# Side-chain replacements in a minibinder for a bacterial DNA alkylation repair protein

The binder covers a largely helical surface of a bacterial DNA alkylation repair protein, where aliphatic and aromatic side chains are bordered by charged ones. All structures and effects described here are computational predictions, untested by experiment.

Target sequence: MINNIVSTYAFIKKGQVKDTFKIAEILLYDEHELINKAVGSWIREAGKKDREKLLAFLDQHGKSMPRVTLRMAIEKQDPEQRDYYMKLKP

Starting binder, 88 residues: SNVRVLIAFAFLLQAVRKEGNLSRKKKDKVSEIFARFMMEAMNNGGTVDRAFAKEQVRKIAEALGIDPEELVEKFEKVVEEEEEEEEQ

The two are predicted to dock like this:
Amino acid sequence: MINNIVSTYAFIKKGQVKDTFKIAEILLYDEHELINKAVGSWIREAGKKDREKLLAFLDQHGKSMPRVTLRMAIEKQDPEQRDYYMKLKP
Amino acid sequence: SNVRVLIAFAFLLQAVRKEGNLSRKKKDKVSEIFARFMMEAMNNGGTVDRAFAKEQVRKIAEALGIDPEELVEKFEKVVEEEEEEEEQ
Repeated sequence: MINNIVSTYAFIKKGQVKDTFKIAEILLYDEHELINKAVGSWIREAGKKDREKLLAFLDQHGKSMPRVTLRMAIEKQDPEQRDYYMKLKP
Repeated sequence: SNVRVLIAFAFLLQAVRKEGNLSRKKKDKVSEIFARFMMEAMNNGGTVDRAFAKEQVRKIAEALGIDPEELVEKFEKVVEEEEEEEEQ
């Protein structure tokens, strides 16, 4: 158990990324409700700094990401954009 | 700086999620520790106390039944390497 966790951690670290949206991508499909909400808030705040990168992230993940995460991530966007992304489905 | 601490935590959580020998209860406990830590970082404008982060890593190790000092050491190496890359 500990060797698997440590080995997985070291391997993932090799591919580490400095982009704040990457943090969201790493955690995006966690199943815990508190993580889903935290990730949504994180994406929203990161989008305030770089809206174009937010939209690219949503274009890539919006169909499959948890709905609560998506709803929180886009809550500061215009109504038309919110409707567009919420209607995306697998 | 503080983004790098969060990146290190994100990778740790992902590694825990991939561990097939962990119970759902242990994975949920780890997720709760991470969620609280992430929310505190956001509420403090992205500022993260490294000593507080290390305490959370110790709690995670204890919940998983693994050596806290070993996990803290690995975590600190990841954070240190992130800071070195920033300086470059």

Binder helix 1 runs across target Y9, I23, I26 and L27 to D30, while helix 2 covers target H32, I35, A38 and W42. Helix 4 lies along target V6, Y9 and K13. Each candidate is compared with the parent, the best design so far.

## 1. L6Y and Q14E

When L6Y and Q14E enter helix 1, predicted binding is weakened. In the parent, L6 rests against target W42 and Q14 against target I12 and I26. The candidate cannot be placed reliably. Extra bulk at 6 or a charge beside nonpolar residues at 14 could be responsible.

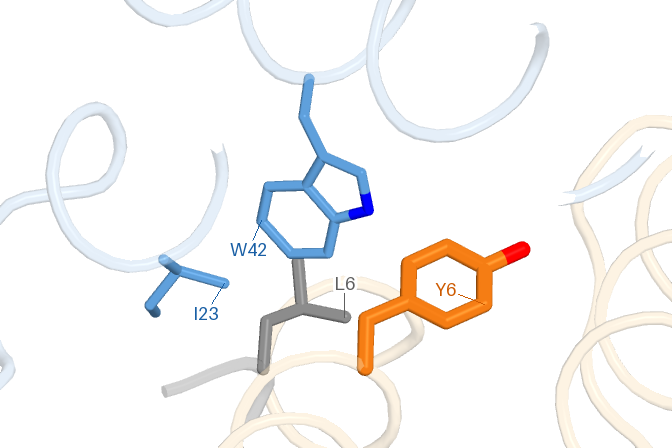
L6Y near target I23 and W42, with the old side chain gray, the new one orange and target residues blue. Throughout, dashed lines are the polar contacts of just the one model drawn; the text counts only contacts that most of the models share.

## 2. F11H and K18R

The predicted effect of F11H with K18R is neutral, and the parent stays. Binder F11 spans target Y9, I12, K13, Q16 and I26, whereas the smaller, more polar histidine retains only I26. K18 grazes target T8 and I12, and arginine finds no lasting partner. The broad reach of F11 appears dispensable.

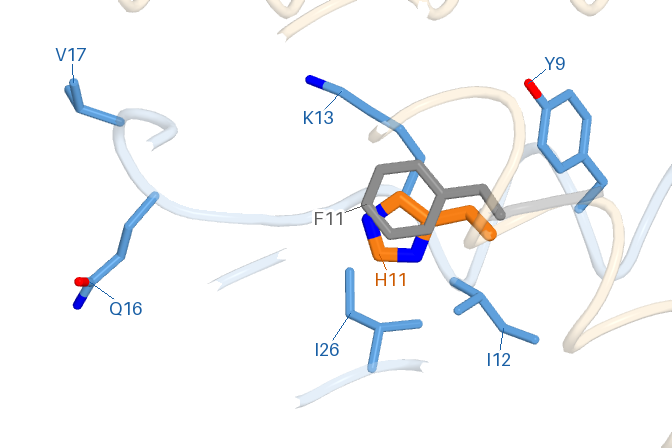
F11H with target Y9, I12, K13, Q16 and I26.

## 3. F11L and L13A

F11L and L13A render the binder neither more nor less potent in the prediction, and neither is kept. Leucine at 11 preserves nonpolar contact with target Y9, I12 and I26. L13 lies against target L27 and I35, while alanine only brushes L27, a loss with no evident cost.

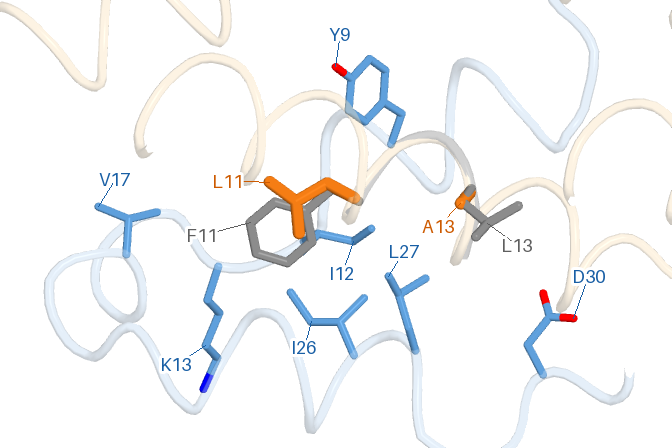
F11L and L13A with target Y9, I12, I26 and L27.

## 4. Q14A and M42L

Against the parent, Q14A and M42L are predicted to leave binding about the same. Alanine gives up the glutamine's hold on target I12 and just reaches I26 and L27. On helix 2, leucine keeps the methionine's contacts with target S41 and W42 and adds E45. The parent is retained.

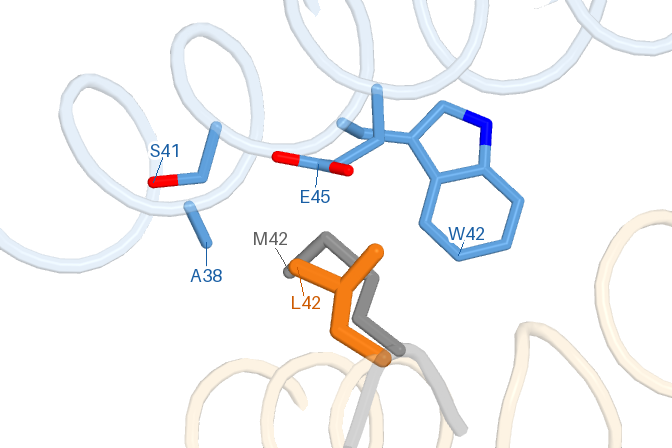
M42L with target S41, W42 and E45.

## 5. L13Y and E86I

With L13Y and E86I introduced, predicted binding improves, and this candidate becomes the parent. Tyrosine maintains the leucine's contacts with target L27 and I35 and extends to hydrogen-bond with target D30. A ring tipped with a hydroxyl suits this boundary between nonpolar and acidic surface. Position 86 has no stable contact before or after, so tyrosine is the likelier contributor, although it is not tested alone.

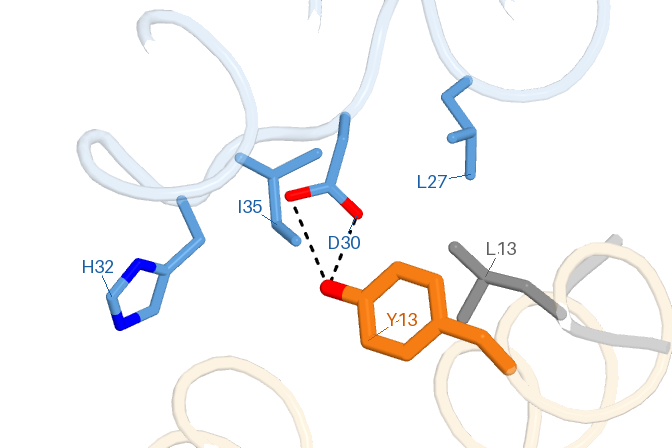
L13Y with target L27, D30 and I35.

## 6. L6E

The effect of L6E on predicted binding is strongly negative. Binder L6 sits against target I23 and W42, and with glutamate there no dependable complex emerges. A carboxylate probably pays heavily for shedding water on this hydrophobic patch.

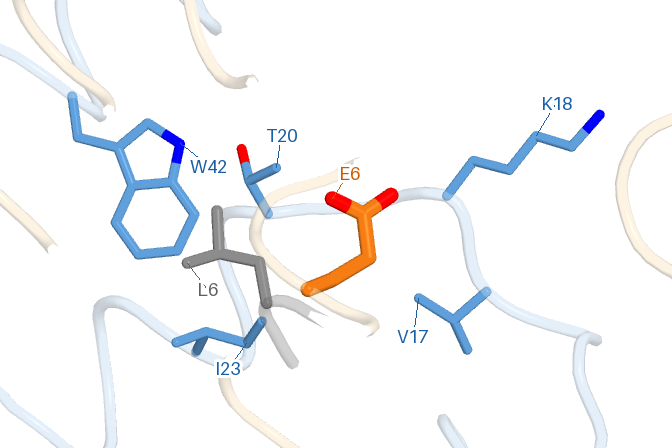
L6E with target I23, W42 and their neighbors.

## 7. Y13R and Q14T

Y13R and Q14T render the binder less potent in the prediction. They remove the tyrosine that bonds to target D30 and the glutamine that, in this parent, bonds to the backbone of target I26. The candidate's placement is uncertain. Since alanine was tolerated at each position earlier, the new residues may be at fault: arginine brings charge near target L27 and I35, and threonine favors helices poorly.

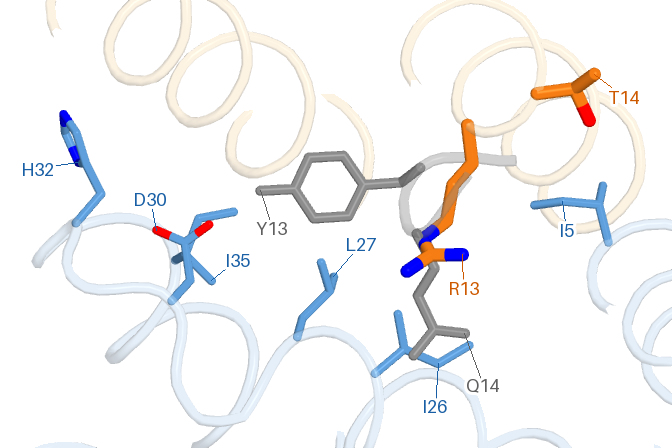
Y13R and Q14T with target I26, L27, D30 and I35.

## 8. E85R

E85R is predicted to leave binding essentially unchanged and is not kept. The helix 4 glutamate forms a salt bridge with target K13, whereas arginine only skims target G15 and Q16. Tolerance of the charge reversal suggests that this ion pair contributes little.

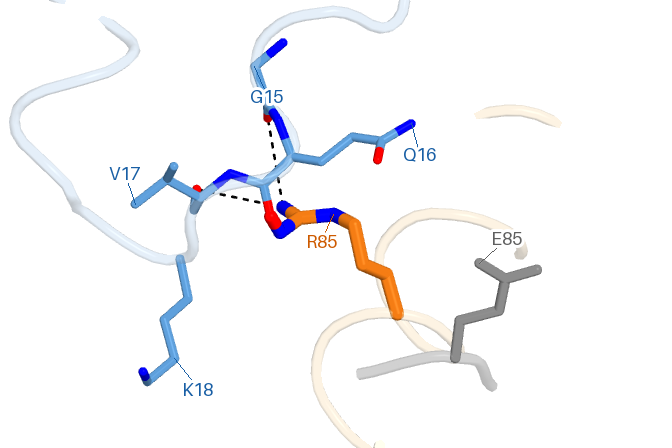
E85R near target G15 and Q16, with the old binder laid onto the new pose.

## 9. I7M and E82L

When I7M and E82L are introduced, predicted binding improves, and both are carried forward. Methionine meets target V17 and I23, as isoleucine did. E82 lightly contacts target Y9 and K13, and leucine makes no persistent contact. The flexible methionine may fit better, but the contacts neither explain the gain nor assign it.

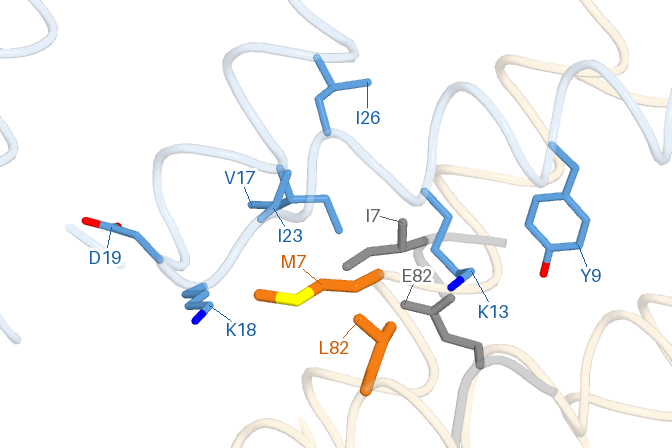
I7M and E82L with target Y9, K13, V17 and I23.

## 10. F34L

The predicted effect of F34L is positive, giving a new parent. Both side chains lie against target L27 and I35. Elsewhere, binder A10 regains contact with target I26 and binder I86 reaches target V17, while binder V16 leaves target I5. The smaller leucine may let the helices settle more closely on this aliphatic surface.

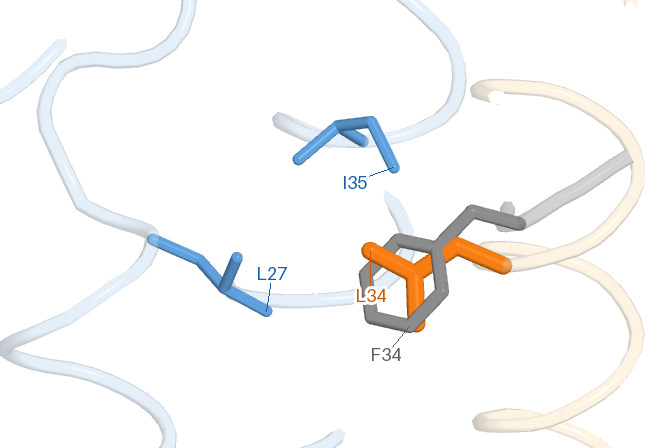
F34L with target L27 and I35.

## 11. K27I and E32A

K27I and E32A render the binder more potent in the prediction, and both are kept. K27 has no regular partner, and isoleucine just reaches target H32. Position 32 grazes target L34 as either glutamate or alanine. Binder A41 gains contact with target W42, while binder D28 loses packing against target H32. Removing charges at the edge of helix 2 may help, but these light contacts do not establish a cause.

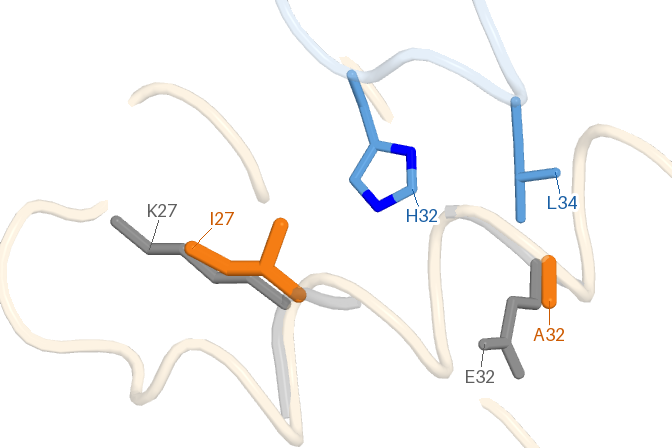
E32A and K27I with target H32 and L34.

## 12. M42I

Against the parent, M42I is predicted to give an equivalent binder and is set aside. Like leucine earlier, isoleucine preserves contact with target S41 and W42 and adds E45, although binder A41 loses target W42. The site seems to accept various medium-sized hydrophobic side chains.

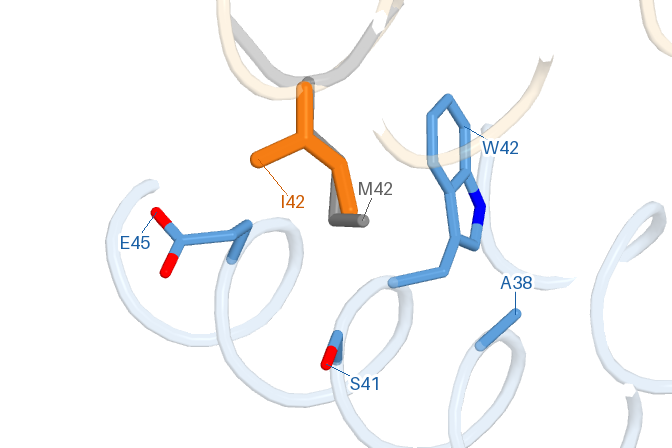
M42I with target S41, W42 and E45.

## 13. F11K

With F11K introduced, predicted binding is essentially unchanged, and the parent stays. Phenylalanine contacts target Y9, I12, K14 and I26, while lysine keeps only I26. The binder shifts, bringing its V3 and M7 against target D19. This adjustment may offset the loss of the ring.

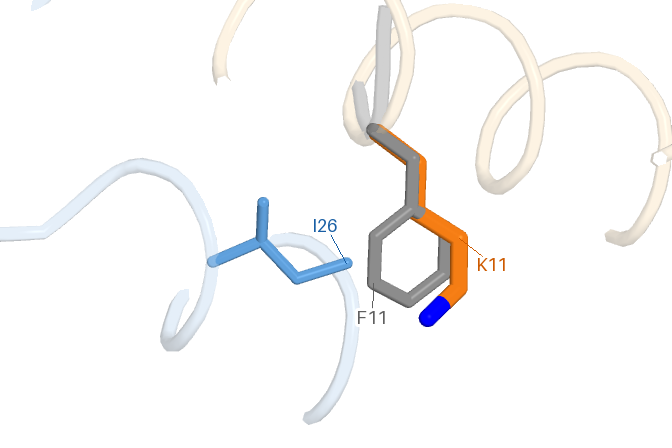
F11K with target I26, the old binder laid onto the new pose.

## 14. S31A

The predicted effect of S31A is neutral, so serine remains. Both residues fit against target H32 and I35, which suggests that the hydroxyl adds little.

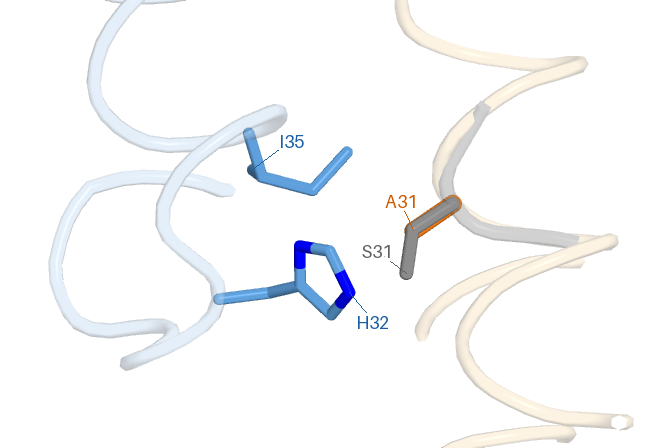
S31A with target H32 and I35.

## 15. D28R and A32V

D28R and A32V render the binder far less potent in the prediction. In this parent D28 hydrogen-bonds to target H32, which arginine only brushes. Valine grazes target L34 much as alanine does. The lost bond is a plausible cause, but the β-branched valine could also strain helix 2.

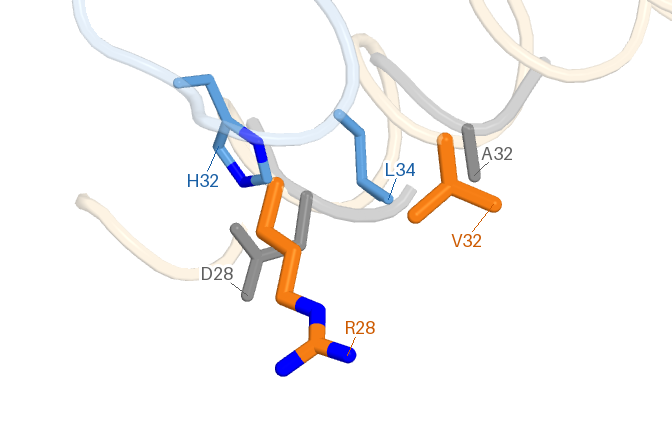
D28R and A32V with target H32 and L34.

## 16. R17Y

Against the parent, R17Y is predicted to make a much poorer binder. R17, on helix 1, forms a salt bridge with target D30, which an uncharged tyrosine cannot reproduce. No reliable binding arrangement is found, consistent with this ion pair anchoring the helix.

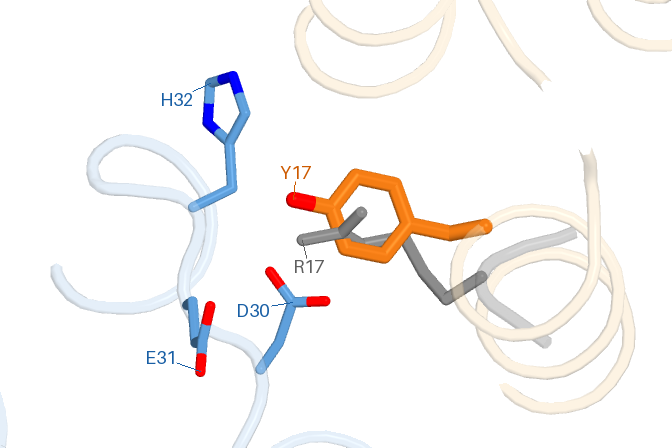
R17Y near target D30, E31 and H32, with the variant laid onto the earlier design's pose.

## 17. I66Y and E70F

When I66Y and E70F are introduced, predicted binding stays about the same, and neither is kept. The loop residue I66 skims target N3 and V6, whereas tyrosine rests on target I2 and I5. On helix 4, phenylalanine contacts target V6 more lightly than glutamate does. Aromatic bulk here brings no net benefit.

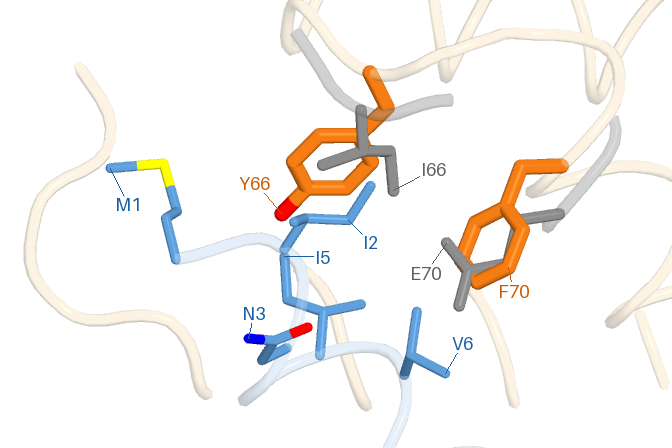
I66Y and E70F with target I2, N3, I5 and V6.

## 18. A10E and E70K

The effect of A10E with E70K on predicted binding is strongly negative. In the parent, A10 nestles against target I26 and L27, and E70 lies on target V6. The candidate has no trustworthy placement. Because position 70 tolerated phenylalanine, the likelier cause is the larger, charged residue at 10, though the two are not separated.

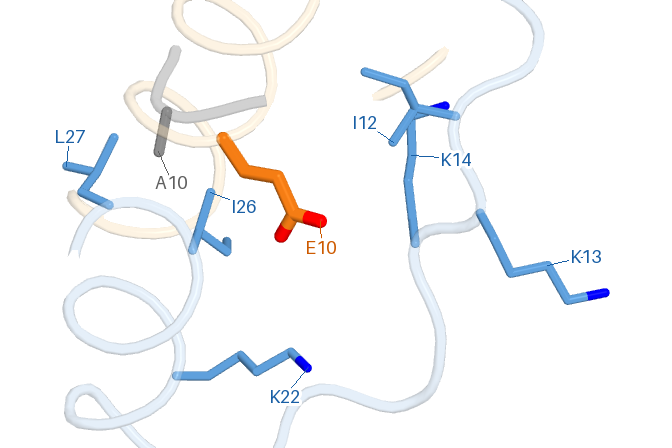
A10E near target I26 and L27, with the variant laid onto the earlier design's pose.

## 19. F9W

F9W renders the binder less potent in the prediction. Binder F9 only grazes target Y9, and tryptophan has no sustained target contact, while binder F75 now meets target Y9. The larger ring may disturb the binder's own packing, but the contacts leave this unresolved.

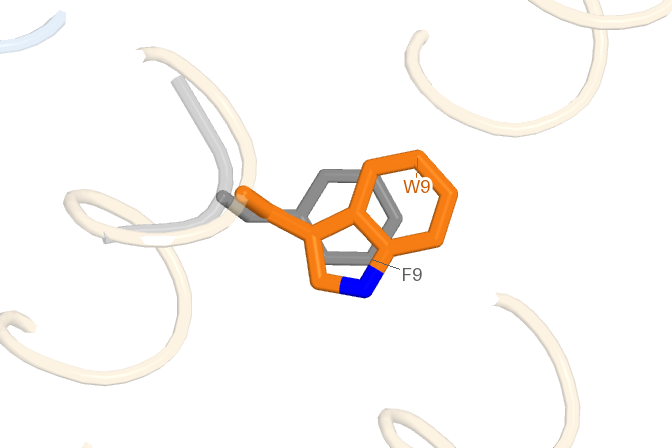
F9W, with no target residue close enough to be drawn.

## The resulting design and what the target favors

The best design is candidate 11, which carries I7M, L13Y, K27I, E32A, F34L, E82L and E86I. It is predicted to bind far better than the starting binder, with a confidently modelled interface.

Final sequence: SNVRVLMAFAFLYQAVRKEGNLSRKKIDKVSAILARFMMEAMNNGGTVDRAFAKEQVRKIAEALGIDPEELVEKFEKVVEELEEEIEQ

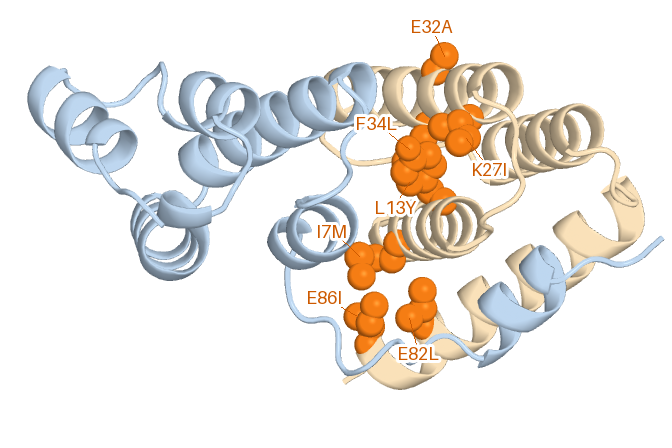
The final complex, target pale blue and binder pale orange, with side chains that differ from the start as orange spheres.

The predictions favor nonpolar side chains of matched size over target I23, I26, L27, I35 and W42. On the binder these are leucine at 6, methionine at 7, a small alanine at 10 and leucine rather than phenylalanine at 34, with M38 and a medium-sized hydrophobic residue at 42 beside target W42. At the polar border, they favor R17 and Y13 engaging target D30, and D28 bonding to target H32. Single replacements support L6, R17 and L34 most directly, while the other preferences rest on paired changes or contacts alone.

Binder positions 11, 31 and 85 tolerate the replacements tried, as do 66 and 70 with aromatic residues, so additional contacts alone do not promise a gain. The predictions argue against charge at 6, loss of the arginine at 17 and a larger ring at 9. Less certainly, they also disfavor glutamate at 10 and arginine at 13 or 28.